Target, a bacterial DUF433 domain-containing protein: MSRGVKTWQQTEALLAVMTRAEKAQLLQWVVRDLGDAFPGVESSPGVCGGEPCIVRTRIPVWLLVQARRLGASEADLLQAYPSLRAEDLANAWAYYRSHRREIERQIREHEEA

Starting binder, an antibody Fv made of a heavy-chain and a light-chain variable domain: VH: DVQLQESGPSLVKPSQTLSLTCSVTGDSISDFVWSWIRKFPGNRLEYMGYVSDDGRTGYNPSLKSRISITRDTSKNQYYLDLNSVTTEDTATYYCANELLEYWGQGTLVTVSA VL: DIVLTQSPATLSVTPGNSVSLSCRASQSVIMFLHWYQQKSHESPRLLIKFRKQLESGIPSRFSGSGSGTDFTLSINSVETEDFGMYFCQQSKDGPATFGGGTKLEIK

Co-folded model of the target and the binder:
């Protein structure tokens, strides 16, 4: 049995006996432990100047948002970048919705430069 | 830092197969998309094709019957094979990443009888 | 294939003057247009990606503009190190294609 499956089975057992208050505390701890992690998007020094990019790629979220504004379809994006998958675009849009000010600032900076 | 280095023969006879190696350091080739480009005498650049993070390939239609791009993730290398070469395949050959941000130094291959 | 036509083929300039290089696409590439410099015996060097984004380490005297089918690379106050070949490249449709280049040379 893999390490991940064993860990998850143990976690499920703990959750089954926890009160709702204890689960709320666990959720707060998980949120704090993850920090600013986001599914499928990460910011790494030296990659895209530290801007949020799709994991496994050097494609920043702001670029994908701007391309859509300029008329690119999702099909156009997937064709233009062999590294992209449909789930990557979904993750980019979700990131944008929750980090709108950040992404809008990046778009403005790159357009006004 | 990502670095790419081309290697292979500098002289190939007509009708033979041109075979080149790109050695990559700084990233695992299994995580990214990698490209081959060539520059003909007279400053014409041609995108040849790619191999993706999951092993898919895409080739320039002008080369599709003659080109093969493969990889060996254990050696962190990817390869170009171009079959049935003619003197018109004389060019400097470059390896590069998906977005053509990082290029190897290039290797001149002369096809001559 | 998307054809990229660069003009002029050769541009002679005195250092200190400013220049603009043109790239025209046979069909819209939206913002998927990139600019490269290549000096003799060197590999291409990415200058501008996605029509306007200056690559890290590239001097601010370089800038890009345009969208769709008409794109311009501008170099303010050309320096002696700027002489060489300049290529545009599109990544909108496969296969990626390059323009024929503009040679920037000293007047």
């Amino acid at each position: 049995m893999s390490r991940g499956v064993k860990t998850w089975q143990q976690t499920e057992a703990l959750l089954a006996v926890m009160t709702r208050a204890e689960k709320a505390q666990l959720l707060q701890w998980v949120v704090r432990d993850l920090g600013d992690a986001f599914p499928g998007v990460e910011s790494s020094p030296g990659v895209c100047g530290g801007e949020p990019c799709i994991v496994r790629t050097r494609i920043p979220v702001w670029l994908l948002v701007q391309a859509r504004r300029l008329g690119a379809s999702e099909a156009d994006l997937l064709q233009a970048y062999p590294s992209l998958r449909a789930e990557d675009l979904a993750n980019a849009w979700a990131y944008y919705r929750s980090h709108r000010r950040e992404i809008e600032r990046q778009i403005r900076e790159h357009e006004e430069a | 830092d990502v670095q790419l280095q081309e290697s292979g023969p500098s002289l190939v006879k007509p009708s033979q197969t041109l075979s080149l190696t790109c050695s990559v350091t700084g990233d695992s080739i299994s995580d990214f998309v990698w490209s081959w480009i060539r520059k003909f005498p007279g400053n014409r650049l041609e995108y040849m094709g790619y191999v993706s993070d999951d092993g898919r390939t895409g080739y320039n239609p002008s080369l599709k019957s003659r080109i093969s791009i493969t990889r060996d993730t254990s050696k962190n290398q990817y390869y170009l094979d171009l079959n049935s070469v003619t003197t018109e395949d004389t060019a400097t050959y470059y390896c590069a990443n998906e977005l053509l941000e990082y290029w190897g130094q290039g290797t001149l291959v002369t096809v001559s009888a | 294939d998307i054809v990229l036509t660069q003009s002029p083929a050769t541009l002679s300039v005195t250092p200190g003057n400013s220049v603009s290089l043109s790239c025209r696409a046979s069909q819209s590439v939206i913002m998927f247009l990139h600019w490269y410099q290549q000096k003799s015996h060197e590999s291409p060097r990415l200058l501008i990606k996605f029509r306007k984004q200056l690559e890290s380490g590239i001097p601010s005297r370089f800038s890009g503009s345009g969208s769709g089918t008409d794109f311009t690379l501008s170099i303010n106050s050309v320096e002696t190190e700027d002489f060489g070949m300049y290529f545009c490249q599109q990544s909108k449709d496969g296969p990626a294609t390059f323009g024929g280049g503009t040679k920037l040379e000293i007047k």

Residues are numbered sequentially along each chain as shown, not by an antibody numbering scheme. Everything here is computed: the structures are models, and each verdict comes from a structure prediction model's view of the interface, not from an assay.

The antibody sits across two kinds of surface. The heavy chain faces target loops rich in positive charge (R56, R58, R85) and the short stretch P82-S83. The light chain faces mostly helical surface: nonpolar L63, A67, L70, L77 and A80, with polar Q66 and Q79 and acidic D76 among them. The binding loops are called CDR-H1 to H3 on the heavy chain and CDR-L1 to L3 on the light chain. In each trial, mutations are made to the incumbent, the best design so far.

## Trial 1: heavy-chain V33I + R56W, light-chain G94S

The incumbent is the starting antibody. Heavy-chain V33, in CDR-H1, packs against target P82 and S83. Heavy-chain R56, in CDR-H2, hydrogen-bonds to the backbone of target P82. Light-chain G94, in CDR-L3, only grazes target Q79.

Note re V33I + R56W + G94S: predicted to weaken affinity for the target. The incumbent stays.

The model does not settle on a position for any of the three new side chains, so the contacts cannot explain the decline. What can be said is that tryptophan lacks arginine's charge, and that the old hydrogen bond is no longer seen.

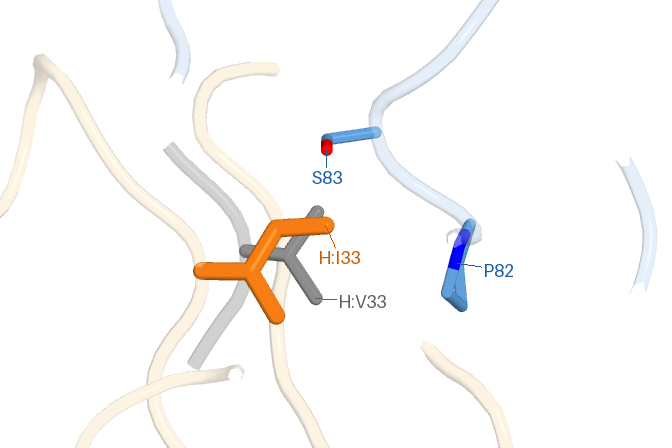
Heavy-chain V33I beside target P82 and S83, with the old side chain in gray, the new one in orange and the target residues in blue. Dashes in these pictures mark polar contacts in a single prediction; the description keeps to bonds found in a majority of the models.

## Trial 2: light-chain I30K + M31Q + F50W

Light-chain I30 and M31 are neighbors in CDR-L1. I30 rests on target L70 and A72, while M31 covers L63, Q66, A67 and L70. F50, in CDR-L2, packs against target L63 and Y81.

If this binder is edited by I30K + M31Q + F50W, it is expected to bind the target less strongly. The incumbent stays.

K30 forms a salt bridge with target D76. Q31 keeps A67 and L70 and hydrogen-bonds to the backbone of A67. W50 keeps both of its neighbors and adds a hydrogen bond to Y81. Elsewhere, light-chain R51 and K52 lose their contacts with target E111. Those lost charge contacts may contribute, but with three mutations the cause stays open.

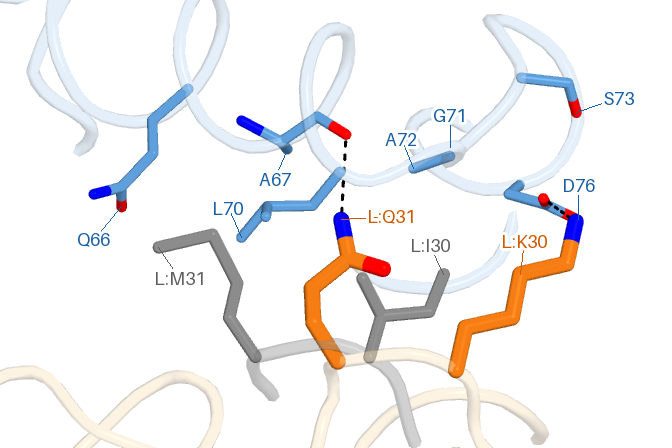
Light-chain I30K and M31Q near target residues including Q66, A67, L70, A72 and D76.

## Trial 3: heavy-chain F32G + V33A + D53Y

Heavy-chain F32, in CDR-H1, packs against target R56, and its neighbor V33 against P82 and S83. D53, in CDR-H2, forms salt bridges with target R56 and R85.

A change is made to the binder: F32G + V33A + D53Y. The predicted outcome for binding is an improvement. All three mutations are carried forward.

G32 now pairs with target R56 backbone to backbone, A33 keeps only S83, and Y53 packs against R56 and S83. Heavy-chain S30 and D31 also gain contacts with target R56. Tyrosine's large aromatic side chain, which can lie against both arginine and serine, probably helps, but the three mutations arrive together and none can be credited alone.

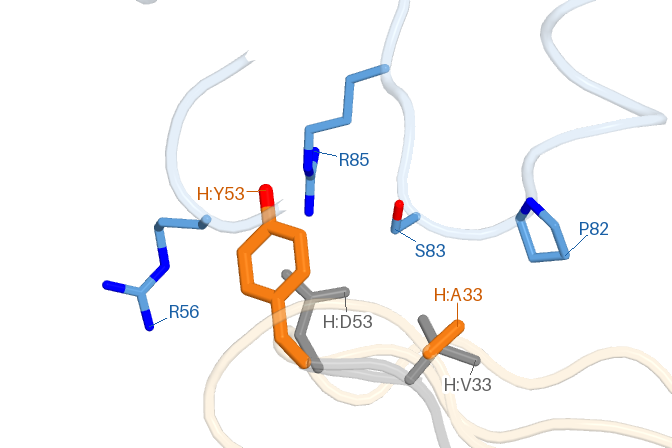
Heavy-chain D53Y and V33A near target R56, P82, S83 and R85.

## Trial 4: heavy-chain S52I + E98K, light-chain F32I

Heavy-chain S52, in CDR-H2, lightly touches target P82 and S83. E98, in CDR-H3, packs against both and hydrogen-bonds to S83, side chain and backbone. Light-chain F32, in CDR-L1, lies against target A72, L77 and A80.

It is through S52I + E98K + F32I that the binder is modified, and its predicted affinity for the target falls steeply. The incumbent stays.

I52 packs against P82. K98 keeps P82 but loses every contact with S83, and light-chain I32 shifts to D76. The heavy-chain CDR-H1 contacts with target R56 disappear as well. E98K is a likely contributor, since it swaps an acid for a base on a surface already rich in arginine.

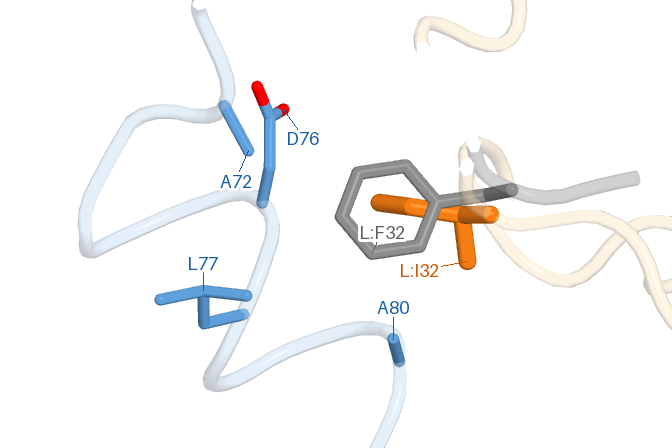
Light-chain F32I near target A72, D76, L77 and A80.

## Trial 5: light-chain Q53M

Light-chain Q53, in CDR-L2, packs against target W62.

Note re Q53M: predicted to leave affinity for the target about as it is. The incumbent stays.

M53 packs against the same tryptophan. Both side chains are of similar size, which may be why the exchange matters so little here.

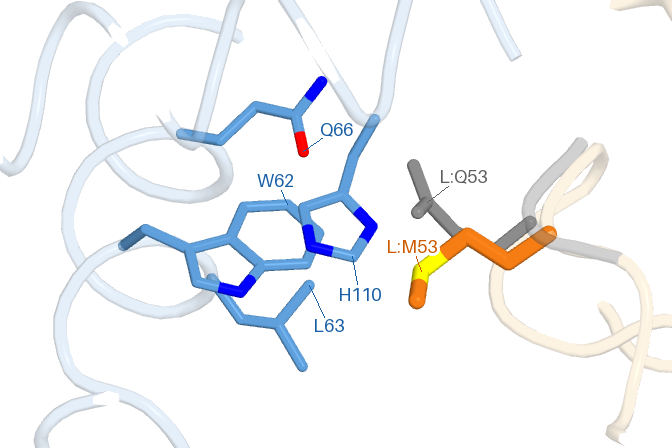
Light-chain Q53M near target W62, L63, Q66 and H110.

## Trial 6: light-chain M31H

In the incumbent, light-chain M31 packs against target A67 and L70.

If this binder is edited by M31H, it is predicted to bind the target more strongly. The mutation is carried forward, and because it stands alone, the gain belongs to it.

H31 rests on the same two residues. Elsewhere, light-chain Q53 gains a hydrogen bond to target Q66, while light-chain F32 lets go of L77. The direct contacts look unchanged, so they do not explain the gain; the new hydrogen bond nearby may be part of it.

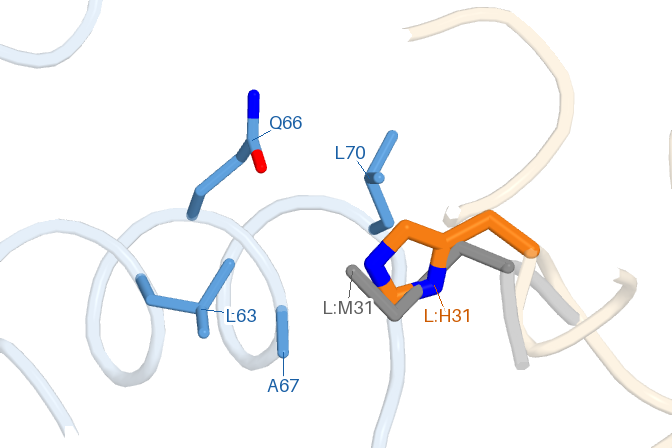
Light-chain M31H near target L63, Q66, A67 and L70.

## Trial 7: heavy-chain A33S, light-chain S91W + D93H

Heavy-chain A33 packs against target S83. Light-chain S91 and D93, both in CDR-L3, make only light contact: S91 with target Q79 and A80, D93 with Q79.

A change is made to the binder: A33S + S91W + D93H. The predicted outcome for binding is a decline. The incumbent stays.

W91 packs against A80 and P82, yet S33 touches P82 and S83 only lightly, and H93 does no more than D93 did. Heavy-chain D31 loses a salt bridge with target R56, and heavy-chain R56 a hydrogen bond to the backbone of L84. Tryptophan's bulk may disturb its surroundings, though the trial cannot separate it from the other two mutations.

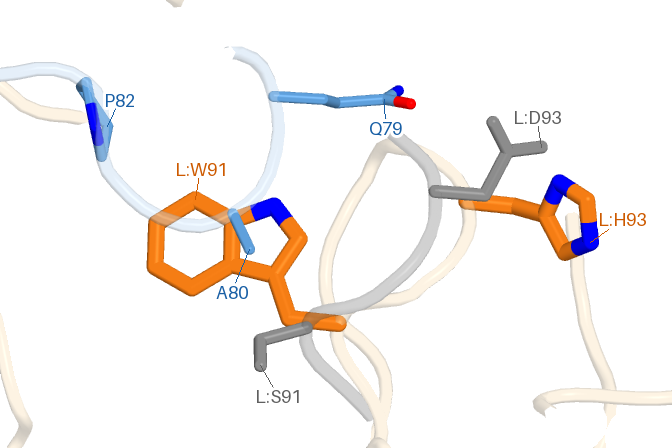
Light-chain S91W and D93H near target Q79, A80 and P82.

## Trial 8: heavy-chain Y50N + Y53S, light-chain I30F

Heavy-chain Y50, in CDR-H2, packs against target P82, and Y53 against R56 and S83. Light-chain I30 rests on target L70 and A72.

It is through Y50N + Y53S + I30F that the binder is modified, and its predicted affinity for the target drops sharply. The incumbent stays.

N50 still reaches P82, but S53 merely brushes R56, and light-chain F30 moves to G71. Heavy-chain S30 and D31 also lose polar contacts with target R56. Serine is too small to replace tyrosine's packing, a likely part of the loss.

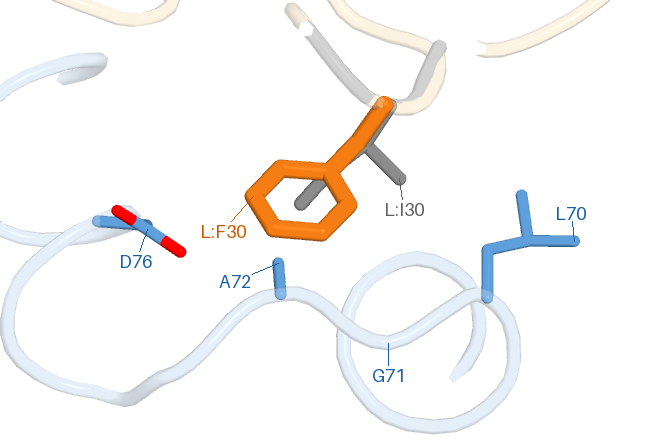
Light-chain I30F near target L70, G71, A72 and D76.

## Trial 9: heavy-chain D31Y, light-chain I30K + F32M

Heavy-chain D31, in CDR-H1, packs against target R56 and forms a salt bridge with it. Light-chain I30 rests on target L70 and A72, and light-chain F32 on A72, A80 and Y81.

Note re D31Y + I30K + F32M: predicted to leave affinity for the target roughly unchanged. The incumbent stays.

Y31 packs against both R56 and R58. K30 pairs with D76 and hydrogen-bonds to the backbone of G71, while M32 holds A80 and D76 but gives up A72 and Y81. Gains and losses may simply cancel, and the bundle hides what each mutation does.

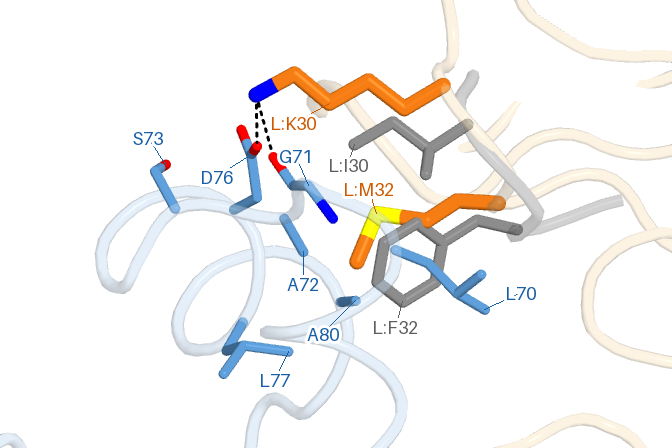
Light-chain F32M and I30K near target residues including L70, A72, D76, L77 and A80.

## Trial 10: light-chain H31S

Light-chain H31, carried forward from trial 6, packs against target A67 and L70.

If this binder is edited by H31S, it is predicted to bind the target less strongly. The incumbent stays.

S31 makes only slight contact with L70, and heavy-chain D31 loses its salt bridge with target R56. Serine is probably too small to cover this nonpolar patch.

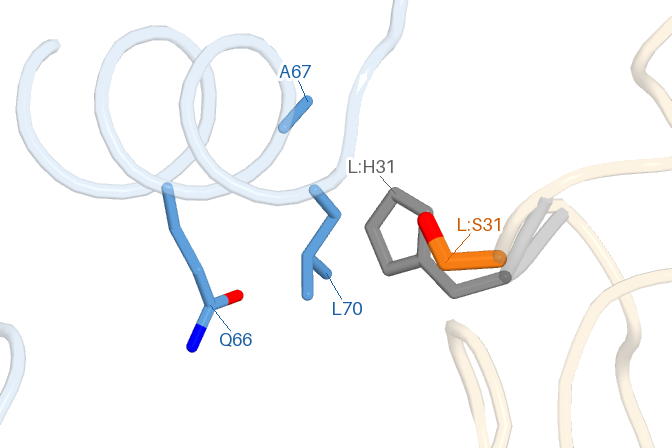
Light-chain H31S near target Q66, A67 and L70.

## Trial 11: heavy-chain D27W, light-chain F32L + Q53M

Heavy-chain D27, in CDR-H1, forms a salt bridge with target R58. Light-chain F32 lies against target A72, A80 and Y81, and light-chain Q53 hydrogen-bonds to Q66.

A change is made to the binder: D27W + F32L + Q53M. The predicted outcome for binding is a large decline. The incumbent stays.

W27 still packs against R58, but without the charge pairing. L32 has only a faint contact with D76, and M53 packs against W62 and Q66. Several heavy-chain polar contacts vanish too. Q53M alone was about neutral in trial 5, on an earlier incumbent, so suspicion leans toward the other two mutations: one removes a charge, the other an aromatic ring.

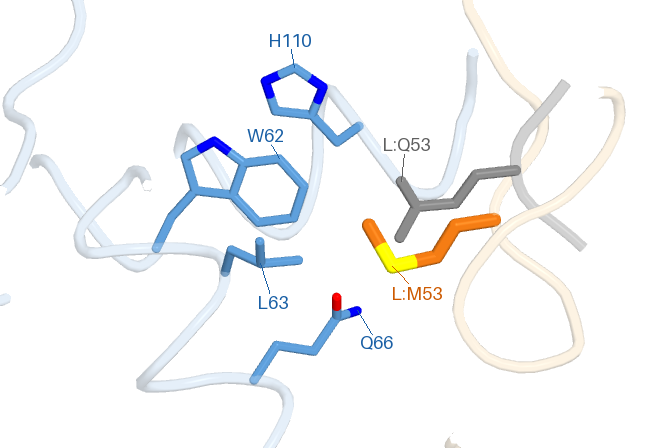
Light-chain Q53M near target W62, L63, Q66 and H110.

## Trial 12: heavy-chain A33S, light-chain I30T + G94S

Heavy-chain A33 packs against target S83, light-chain I30 against L70 and A72, and light-chain G94 grazes Q79.

It is through A33S + I30T + G94S that the binder is modified, and its predicted affinity for the target falls. The incumbent stays.

S33 touches P82 and S83 lightly, T30 has no lasting contact with the target, and S94 does no more than glycine did. The likeliest cost is at position 30, where threonine, smaller and more polar than isoleucine, abandons a nonpolar patch.

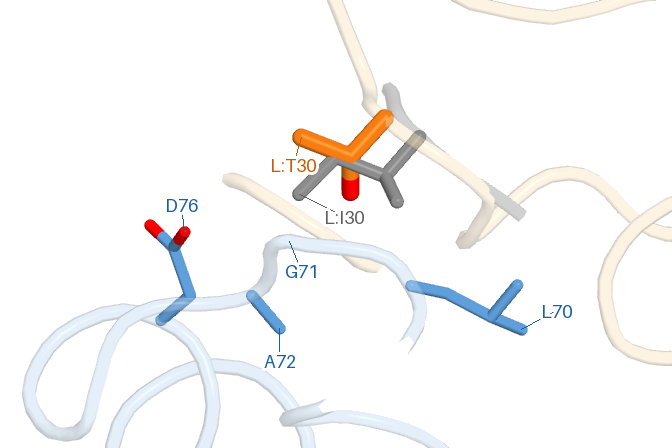
Light-chain I30T near target L70, G71, A72 and D76.

## Trial 13: light-chain K92L

Light-chain K92, in CDR-L3, forms a salt bridge with target D76.

Note re K92L: predicted to leave affinity for the target much as it is. The incumbent stays.

L92 packs against D76 instead. Leucine cannot pair with the acid's charge, so the salt bridge is apparently worth little more than the packing that replaces it.

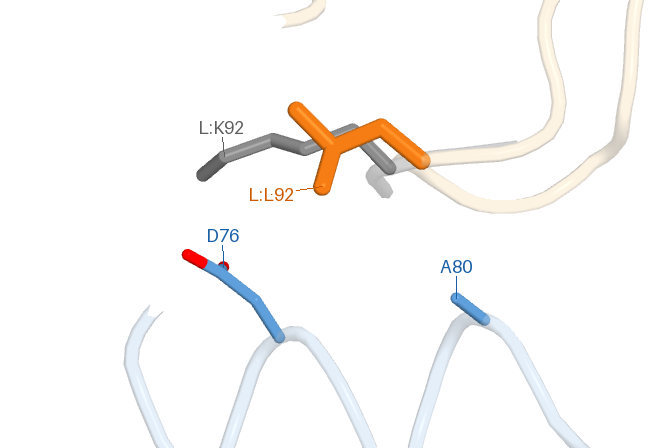
Light-chain K92L near target D76 and A80.

## Trial 14: heavy-chain Y50H

Heavy-chain Y50 packs against target P82.

If this binder is edited by Y50H, it is expected to bind the target about as strongly. The incumbent stays.

H50 also packs against P82. Histidine, like tyrosine, is aromatic, which may be why it serves as well beside this proline.

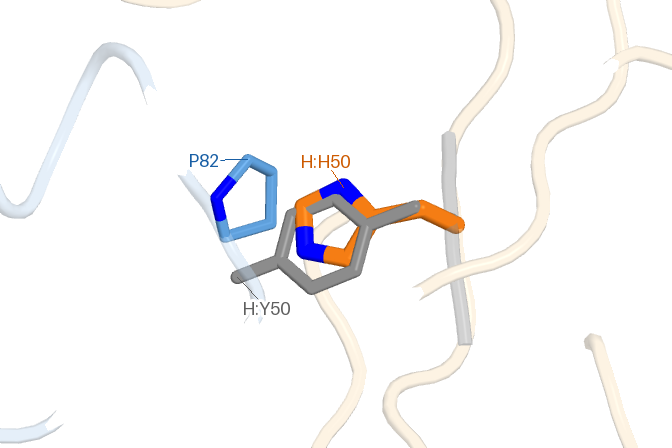
Heavy-chain Y50H near target P82.

## Trial 15: heavy-chain A33V + S52T + Y53D

Heavy-chain A33 packs against target S83, S52 lightly touches P82 and S83, and Y53 packs against R56 and S83. Two of these mutations, A33V and Y53D, restore residues of the starting antibody.

A change is made to the binder: A33V + S52T + Y53D. The predicted outcome for binding is a large decline. The incumbent stays.

V33 regains P82, T52 packs against it too, and D53 again forms salt bridges with R56 and R85. Yet heavy-chain S30, D31 and R56 all lose polar contacts with the target. Losing tyrosine's aromatic packing at position 53 probably matters more than the charge pairs regained, though the bundle leaves some doubt.

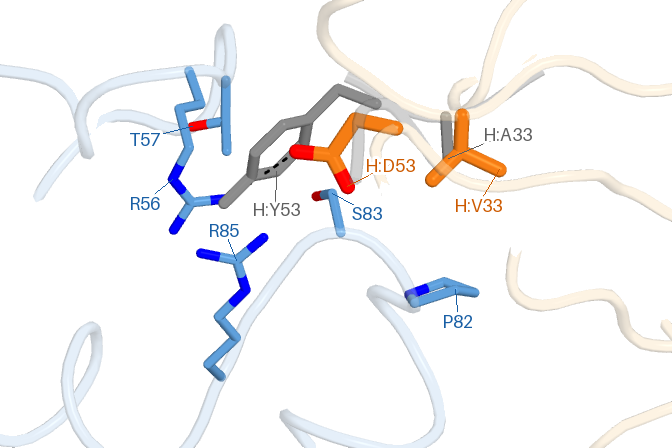
Heavy-chain Y53D and A33V near target R56, P82, S83 and R85.

## Trial 16: heavy-chain D31Y, light-chain K52S + G94A

Heavy-chain D31 packs against target R56 and forms a salt bridge with it. Light-chain K52, in CDR-L2, has no lasting contact with the target in the incumbent, and light-chain G94 grazes Q79.

It is through D31Y + K52S + G94A that the binder is modified, and its predicted affinity for the target rises. All three mutations are carried forward.

Y31 packs against R56 and R58, S52 remains out of contact, and A94 makes a backbone hydrogen bond to Q79. Heavy-chain S30 loses its own to R56. Tyrosine's packing on two arginines may help, but D31Y came out level in the company of other mutations in trial 9, so the credit stays shared.

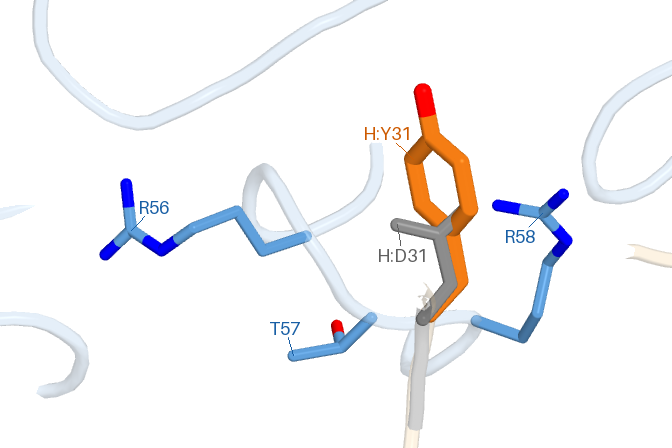
Heavy-chain D31Y near target R56, T57 and R58.

## Trial 17: light-chain S91V

Light-chain S91 lightly touches target A80.

Note re S91V: predicted to weaken affinity for the target. The incumbent stays.

V91 packs more fully against A80, but light-chain A94 loses its backbone hydrogen bond to Q79 and light-chain F32 lets go of Y81. Some heavy-chain contacts are gained. The larger side chain may gain its own contact at its neighbors' expense.

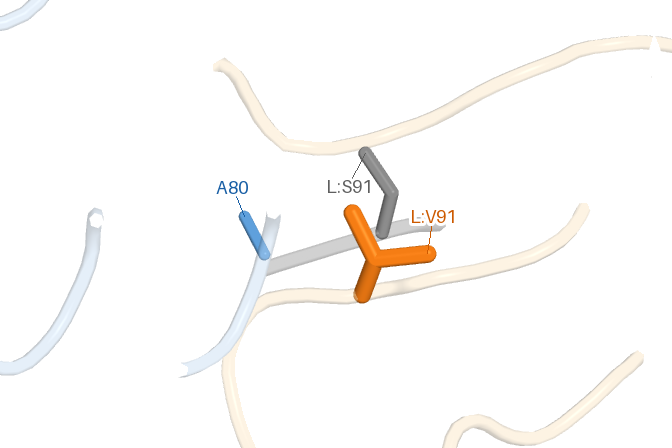
Light-chain S91V near target A80.

## The final design

The overall best is the design from trial 16, predicted to be far better than the start. It carries heavy-chain D31Y, F32G, V33A and D53Y, and light-chain M31H, K52S and G94A.

Final binder: VH: DVQLQESGPSLVKPSQTLSLTCSVTGDSISYGAWSWIRKFPGNRLEYMGYVSYDGRTGYNPSLKSRISITRDTSKNQYYLDLNSVTTEDTATYYCANELLEYWGQGTLVTVSA VL: DIVLTQSPATLSVTPGNSVSLSCRASQSVIHFLHWYQQKSHESPRLLIKFRSQLESGIPSRFSGSGSGTDFTLSINSVETEDFGMYFCQQSKDAPATFGGGTKLEIK

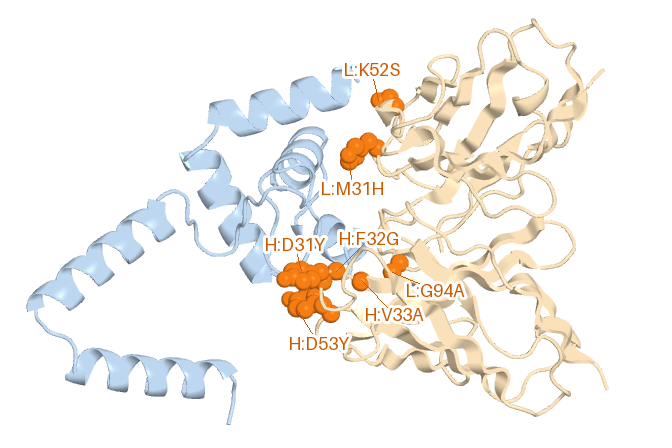
The whole final complex, with the target in pale blue, the binder in pale orange and the side chains that differ from the start as orange spheres.

## What this target wants from a binder

On the heavy-chain side, the predictions favor aromatic packing beside the target's arginines. Tyrosine at heavy-chain 53 is the clearer case: both bundles that remove it, for serine or aspartate, fall far. Tyrosine at 31 is promising but never tested alone. Acids still have a place: D27 pairs with target R58, D54 with R85, and E98 hydrogen-bonds to S83, so a lysine at 98 looks risky. Position 50 accepts tyrosine or histidine against P82. At 33, alanine sits in the best design, while the bundles bringing serine or valine there decline.

On the light-chain side, position 31 gives the cleanest lesson: histidine is favored over methionine and over serine, each tested alone. Isoleucine at 30 suits the nonpolar patch of L70 and A72; threonine and phenylalanine appear only in declining bundles, and lysine gives mixed results. Phenylalanine at 32 is a sound default, since isoleucine and leucine appear in steep declines, though methionine was tolerated in one bundle. Positions 53 and 92 are more forgiving when changed alone. Position 91 is best kept small: valine alone costs affinity in the model, and tryptophan fares no better in a bundle.

The broad advice, as far as these predictions reach, is to set aromatic rings and well-placed acids against the arginine-rich loops, cover the helical patch with side chains that fill it, and avoid bulk where the fit is already close. A new contact is not enough if its neighbors lose theirs.